The surface that this binder covers on its target, an N-acetyltransferase domain-containing protein from unclassified Candidatus Bathyarchaeota, consists of an exposed strand edge, a neighbouring hydrophobic patch, and loops bearing lysine and arginine. The binder, a 66-residue minibinder, pairs its fifth strand with that edge and rests its first helix alongside. All structures and binding effects here are computed rather than measured.

Target sequence: MIVTKKRVNSQILYTILEIGSNETIGKATVTENHHTVRIHTIYIKPEFRGRGYGEKLMKIILEDFGDRPIFLSTHYGGVRFFRKYGFKPEVERSSNYSTLIGMVREP

Starting binder: MKKILEYMEVDPSKVSFSLIKELPNEKIYKASKIPLLVVVDKDGNLHGFDSDPDGELINLSFPANQ

The two are predicted to dock like this:
């Protein structure tokens, strides 16, 4: 696989490409702000799932920014994935007003 | 909704959305034919997630004014 990174101001765009076909396997968007980092998108195309690409993309992001607190918002289904990489919910799950869960990974 | 589908490289004409839940600060939609949930928060931001319990990786957040 080939990984490309593009910086546009504070935003970093990650793209994973299949060698030969140049088909997009997955994408991610991250913003860097002073001492913190936020993951906005992380997406693996359905036909490439279950092959370890999500882990590879996450590890690349952590290699670039693992020395800083990283924030994201996800839904219940995503919590298991991000916990594997050290992310924890920012607040206790006691609210019935929102299905969105903020998570943070400390360095 | 169209912005999320375009990011995913999915033809918007092939997918419809049904409102499945409304909370005080959120509306939650389910996509037809693909395992996608979309949450629209009170500020209009879009959040796309995998609706499949097998933990496939979709985690997308788009600001309302972008």
């Amino acid at each position: 696989m080939i990984v490309t990174k593009k910086r546009v101001n504070s935003q970093i765009l990650y793209t994973i490409l299949e060698i030969g076909s140049n088909e997009t396997i997955g994408k991610a968007t991250v913003t860097e702000n002073h001492h913190t980092v936020r993951i906005h998108t992380i997406y693996i195309k359905p036909e490439f799932r279950g092959r370890g690409y999500g882990e590879k993309l996450m590890k690349i992001i952590l290699e670039d920014f693992g020395d800083r607190p990283i924030f994201l918002s996800t839904h219940y289904g995503g919590v298991r994935f991000f916990r594997k990489y050290g992310f924890k919910p920012e607040v206790e799950r006691s609210s019935n007003y929102s299905t969105l869960i903020g998570m943070v990974r400390e360095p | 909704m169209k912005k999320i589908l375009e990011y995913m490289e999915v033809d918007p004409s092939k997918v419809s959305f049904s409102l499945i839940k409304e909370l005080p600060n959120e509306k939650i939609y389910k996509a037809s034919k693909i395992p996608l949930l979309v949450v629209v928060d009170k500020d209009g931001n879009l959040h796309g997630f995998d609706s499949d319990p097998d933990g496939e990786l979709i985690n997308l957040s788009f600001p309302a004014n972008q």

Each candidate is made from the incumbent, the best design so far, and compared with it. Edits always name binder positions.

We begin with Y7A. In the first helix, Y7 lies against target K27, T41 and Y43 and hydrogen-bonds to T41. Set against the incumbent, the variant is a weaker predicted binder. Alanine keeps only a backbone hydrogen bond to K27, and binder L57 loses its backbone pairing with target I44. The ring probably braces the surrounding interface.

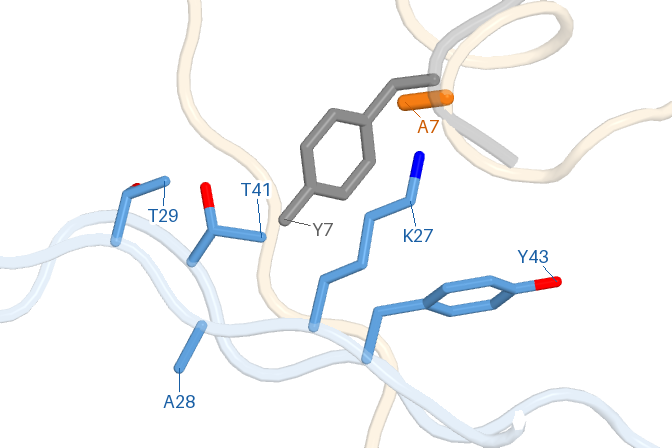
Y7A near target K27, T41 and Y43, with the old side chain gray, the new one orange and target residues blue. Throughout, dashed lines are the polar contacts of just the one model drawn; the text follows the consensus of the predictions, so the two can differ.

Y7F+E26K removes that tyrosine's hydroxyl and reverses the charge of E26, a second-strand residue that hydrogen-bonds to target S98 and T99. Engagement with the target likely fades. The model cannot place this binder reliably. Both edits remove hydrogen-bond acceptors, so either could be responsible.

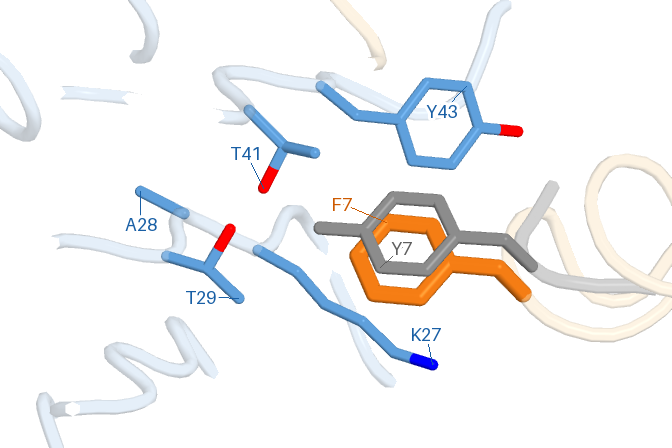
Y7F near target K27, T41 and Y43.

L57Y enlarges a fifth-strand leucine that nestles against target I42, I44 and F81. My read is that predicted affinity hardly differs. Tyrosine reaches target G78, F81 and F82 and hydrogen-bonds to T74, but gives up I42 and I44, including the backbone pairing. The exchange appears even.

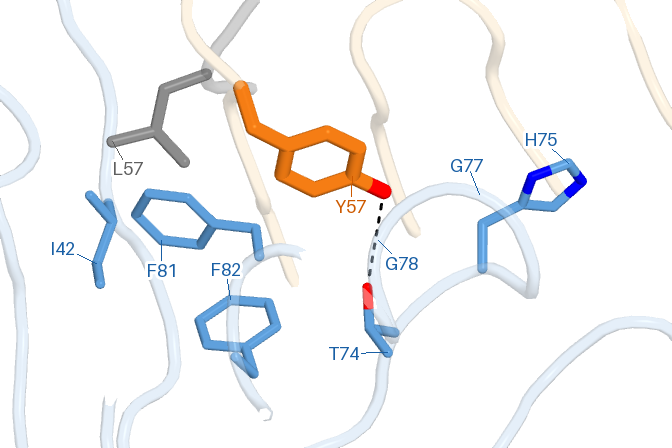
L57Y among target I42, T74, G78, F81 and F82.

L60I moves the branch point of a side chain resting on target T41 and Y43. This renders the binder neither more nor less potent in the prediction. Isoleucine touches the same residues, although binder F62 slips off T41. Similar size and hydrophobicity presumably suffice here.

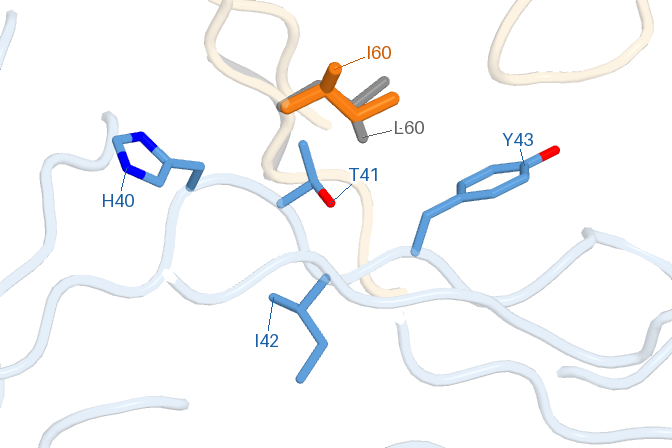
L60I beside target T41 and Y43.

F49W+F62M changes the fourth-strand ring lying on target T74, H75 and L100, and the fifth-strand ring on T41. The candidate is predicted to perform like the incumbent. Tryptophan shifts to target H75, G77 and G78, methionine finds no lasting contact, and binder D52 gains a salt bridge to target R49. Gains and losses may cancel.

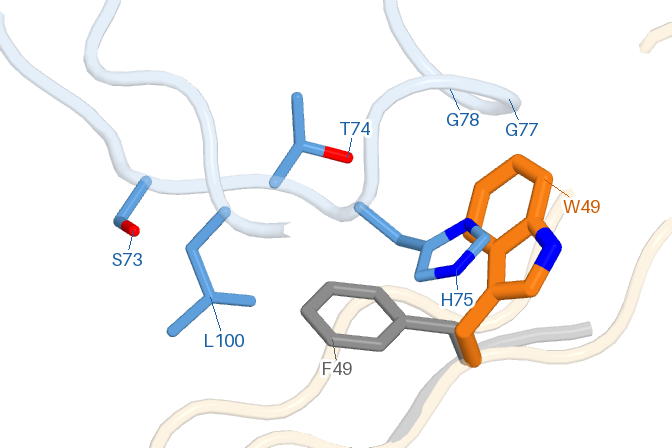
F49W near target T74, H75, G77, G78 and L100.

Y7R+E9L replaces the helix tyrosine along with E9, a loop residue that forms salt bridges to target K27 and K45. The variant is a far weaker predicted binder than the incumbent, and no dependable arrangement of the complex emerges. Adding positive charge and removing negative charge beside lysines is plausibly unfavorable, as is losing the ring.

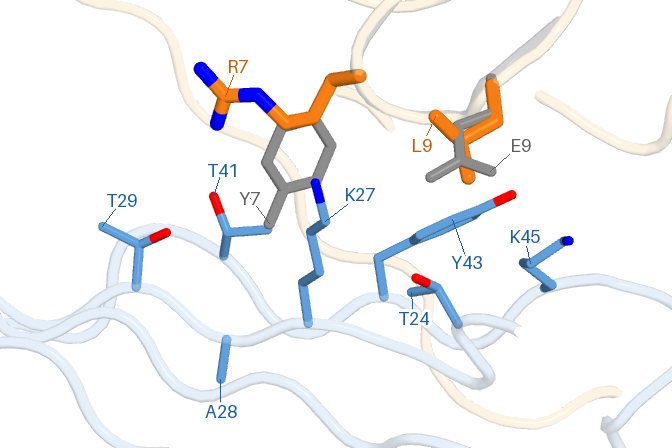
Y7R and E9L near target K27, T41, Y43 and K45.

I58E puts an acid in the fifth strand, where isoleucine touches target Y43 and R49. Engagement likely remains steady. Glutamate still leans on Y43 and forms a salt bridge with R49. That attraction may only repay the cost of taking a charge partly out of water.

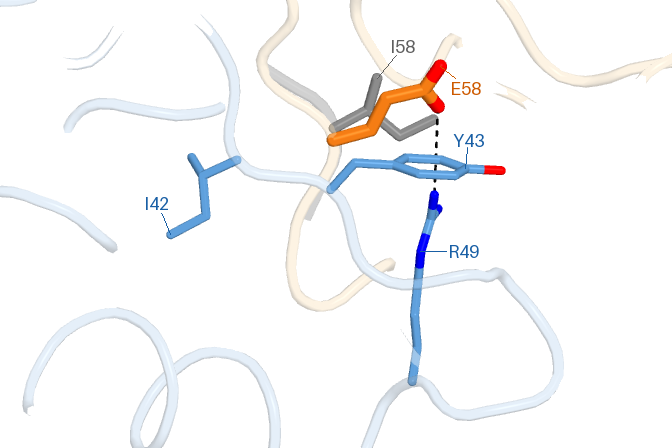
I58E beside target Y43 and R49.

E56Q+I58V neutralizes a loop glutamate lying against target R49 and shortens the same isoleucine. The prediction suggests no real difference in affinity. Glutamine stays on R49, while valine keeps Y43 but loses R49. Neither that charge nor the extra carbon seems essential in this setting.

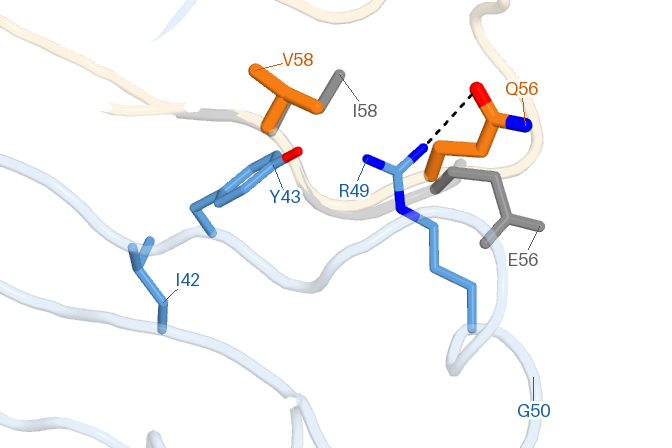
E56Q and I58V near target Y43 and R49.

L57G+N65D strips away the side chain touching target I42, I44 and F81, and changes a tail residue with no lasting contact. Predicted potency is about unchanged. Glycine retains the backbone hydrogen bond to I44, and D65 stays free. The lost packing matters surprisingly little, which the contacts do not explain.

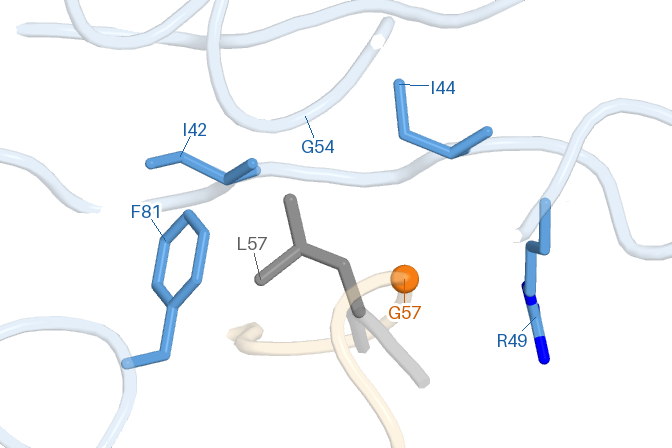
L57G near target I42, I44 and F81.

E9K+L60P reverses the charge facing target K27 and K45 and puts proline where leucine meets T41 and Y43. The candidate is predicted to underperform the incumbent badly, and its placement is uncertain. Lysine should repel lysines, and proline, lacking an amide hydrogen, tends to disrupt strands. We cannot separate the two effects.

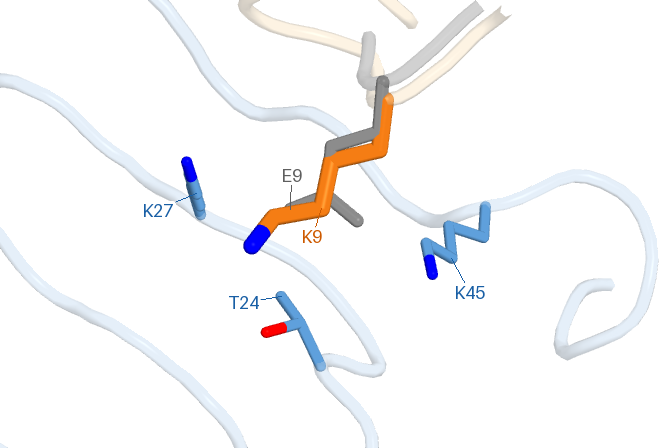
E9K near target T24, K27 and K45.

H47Y changes a fourth-strand histidine that touches target L100. The variant is a stronger predicted binder and becomes the incumbent. Tyrosine also contacts L100, and its larger, less polar ring may suit leucine better. Contacts shift elsewhere too: binder E9 settles against target K45 and binder P35 against target P46, while binder V39, I58 and L60 lose some packing.

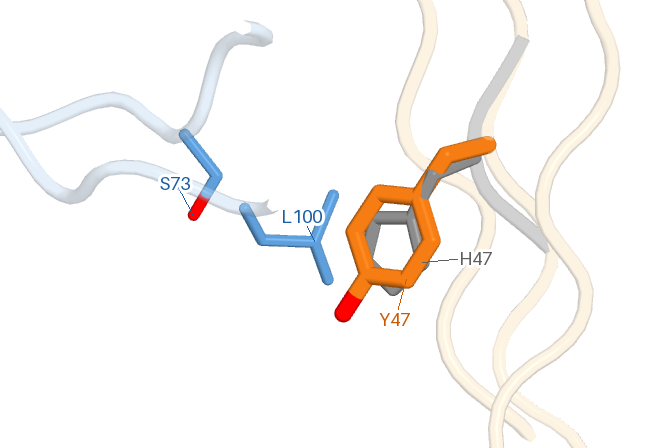
H47Y near target S73 and L100.

With Y47 in place, G55D+E56K alters a loop where G55 grazes target R49 and E56 now has no lasting contact. Engagement likely intensifies, and both edits are carried forward. D55 only brushes target R49 and G50, K56 remains free, and binder E26 gains contact with target L100. An acid near arginine may help, but these contacts offer little explanation.

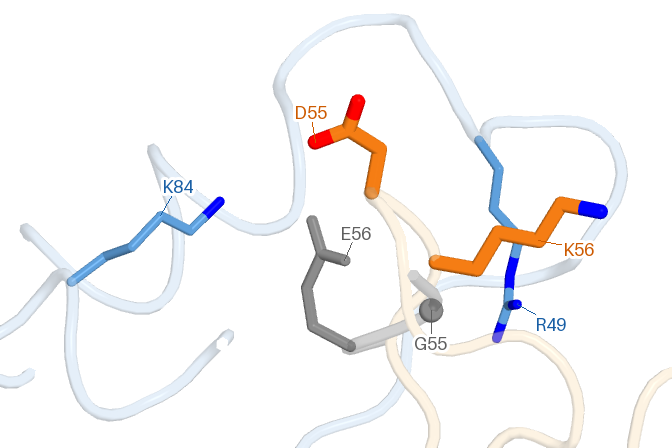
G55D and E56K near target R49 and K84, with the old binder laid onto the new pose.

L37I+K56G changes a third-strand leucine that skims target H75 and removes the free lysine just introduced. I read this as a probable gain in predicted affinity, giving a new incumbent. Neither new residue makes substantial contact. However, binder P35 and the backbone of D52 now engage target R49, and binder D54 forms a salt bridge with target R80, while binder L23 leaves target Y97 and S98. Glycine may let the loop settle, though I37 could also contribute.

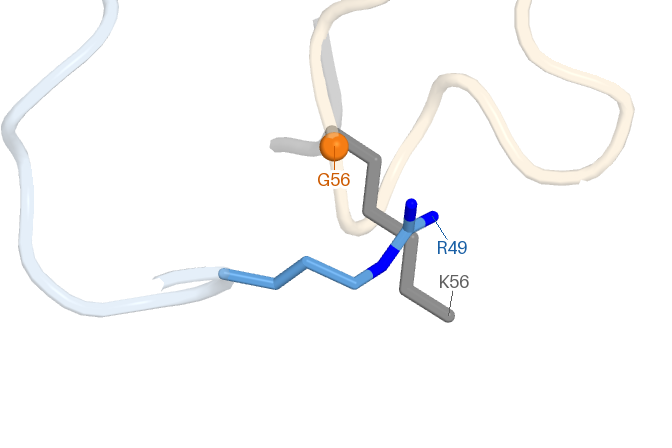
K56G near target R49.

F49L+G56A replaces the ring on target T74, H75 and L100 and adds a methyl to the glycine grazing target R49. This renders the binder far less potent in the prediction. Leucine misses L100, alanine meets target F81, and binder L57 loses target G54. Since the tolerated tryptophan also left L100, that contact alone is an unlikely explanation. Lost aromatic surface or a displaced loop could be the cause.

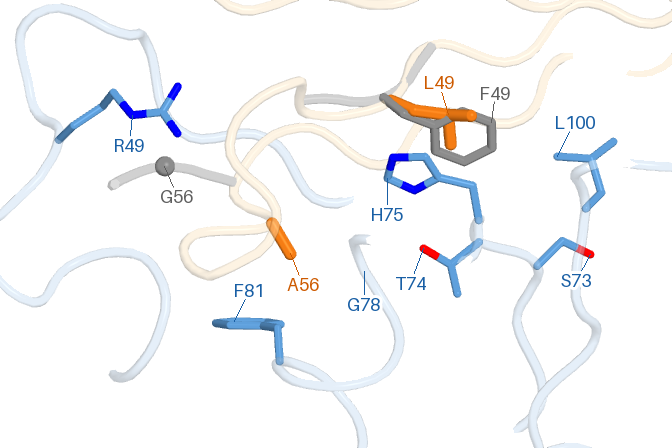
F49L and G56A near target R49, T74, H75, F81 and L100.

Q66M changes the binder's C-terminal residue, which has no stable partner on the target. The candidate is expected to perform like the incumbent. Methionine finds no partner either, so its hydrophobicity presumably goes unused.

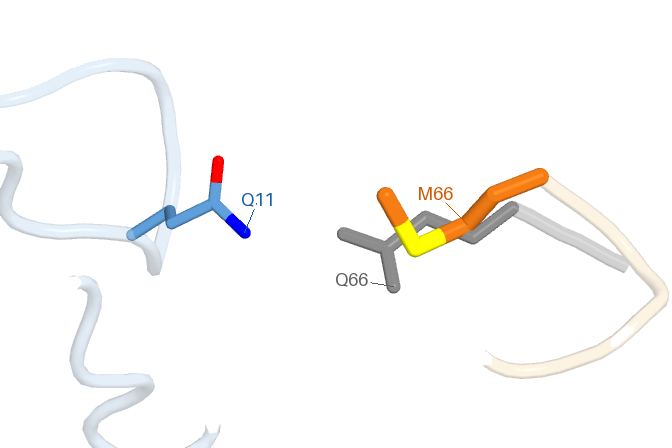
Q66M with target Q11.

E9Q+I58L neutralizes the acid paired with target K27 and K45 and reshapes the side chain on Y43. The variant is a much weaker predicted binder than the incumbent. Glutamine hydrogen-bonds to K45 but cannot form salt bridges. Leucine keeps Y43, while binder D52 releases target R49 and binder L57 leaves target I42. The lost charge is a natural suspect, but I58L may share the blame.

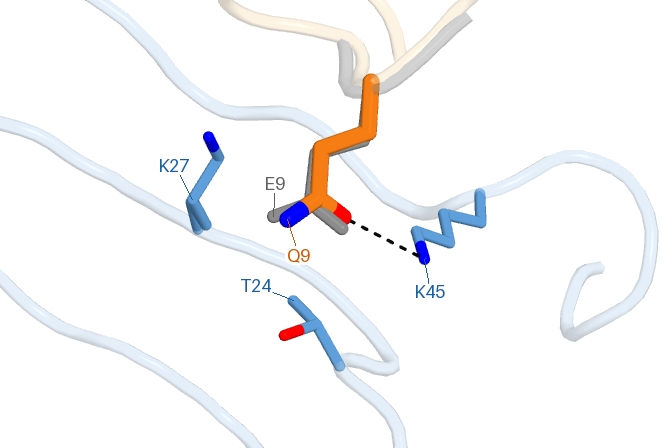
E9Q near target T24, K27 and K45.

I58V now appears alone, shortening the isoleucine on target Y43. Engagement likely fades sharply. Valine still touches Y43, but binder P35 loses target P46 and R49, and binder E9 packs less closely against K45. The same edit was tolerated alongside E56Q in the starting design, so its effect appears to depend on context. Perhaps the full isoleucine supports the contacts acquired since then.

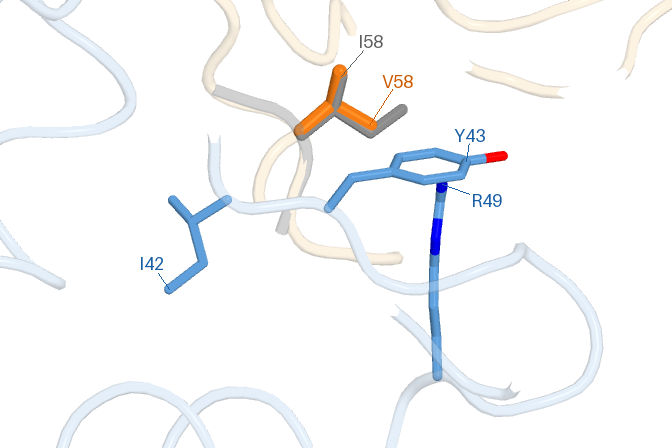
I58V near target I42, Y43 and R49.

N59R+S61D edits the paired strand itself. N59 bonds to the backbones of target I42 and S73, hydrogen-bonds to T74, and packs against T74 and F82, while S61 pairs its backbone with target H40. My read is a large loss in predicted affinity. Arginine keeps the bonds to I42 and S73 but abandons T74 and F82 and approaches the like charge of target R38. Aspartate loses the H40 pairing. Repulsion and a frayed strand are both plausible causes.

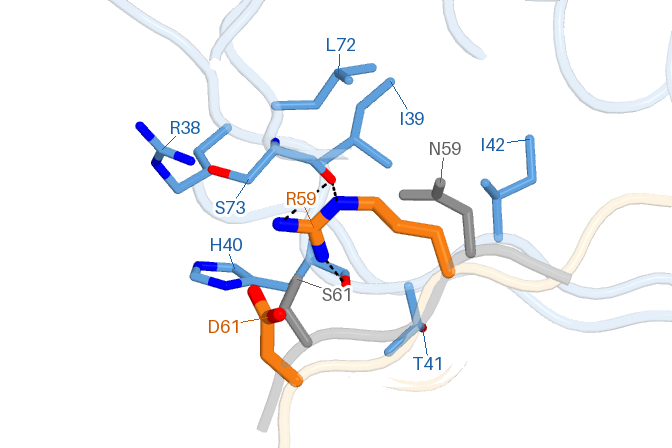
N59R and S61D near target R38, H40, I42 and S73.

The best design overall comes from the L37I+K56G candidate and differs from the start by L37I+H47Y+G55D+E56G. It is predicted to bind far better than the starting design, with a confidently modelled interface.

Final binder: MKKILEYMEVDPSKVSFSLIKELPNEKIYKASKIPLIVVVDKDGNLYGFDSDPDDGLINLSFPANQ

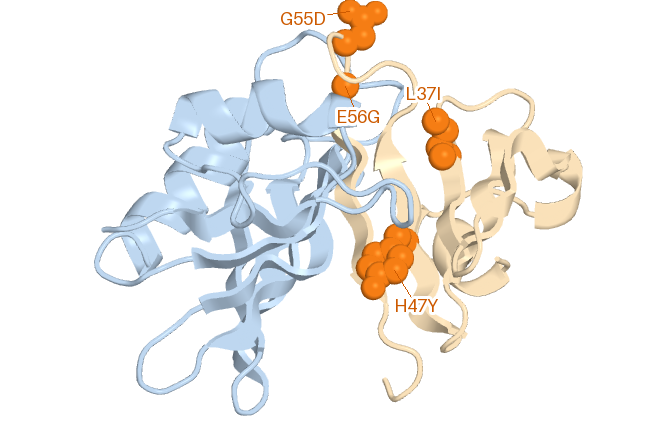
The final complex, with the target pale blue, the binder pale orange and side chains that differ from the start as orange spheres.

What does this target want? The predictions favor a strand whose backbone at binder positions 57, 59 and 61 pairs with target I44, I42 and H40, with a compact polar asparagine at 59 reaching T74. Beside it they favor tyrosine at 7, covering target K27, T41 and Y43, and glutamate at 9, facing the lysines. Every candidate altering 7 or 9 is predicted to bind worse, although only Y7A tests one alone.

Toward target H75 and L100, the predictions favor aromatic rings at binder 47 and 49, with E26 hydrogen-bonding to target S98 and T99. Near target R49 and R80 they favor an acidic loop with glycine at 56, supported by isoleucine at 58. Side-chain identity seems less critical at 57, 62 and the tail, and 60 accepts isoleucine, though most of that tolerance was seen only in the starting design.

The predictions argue against positive charge near target K27, K45 or R38, proline in the paired strand, and trimming the side chains at 7, 49 or 58 in the best design. Several of these cautions rest on paired edits, so they implicate a combination more firmly than either residue.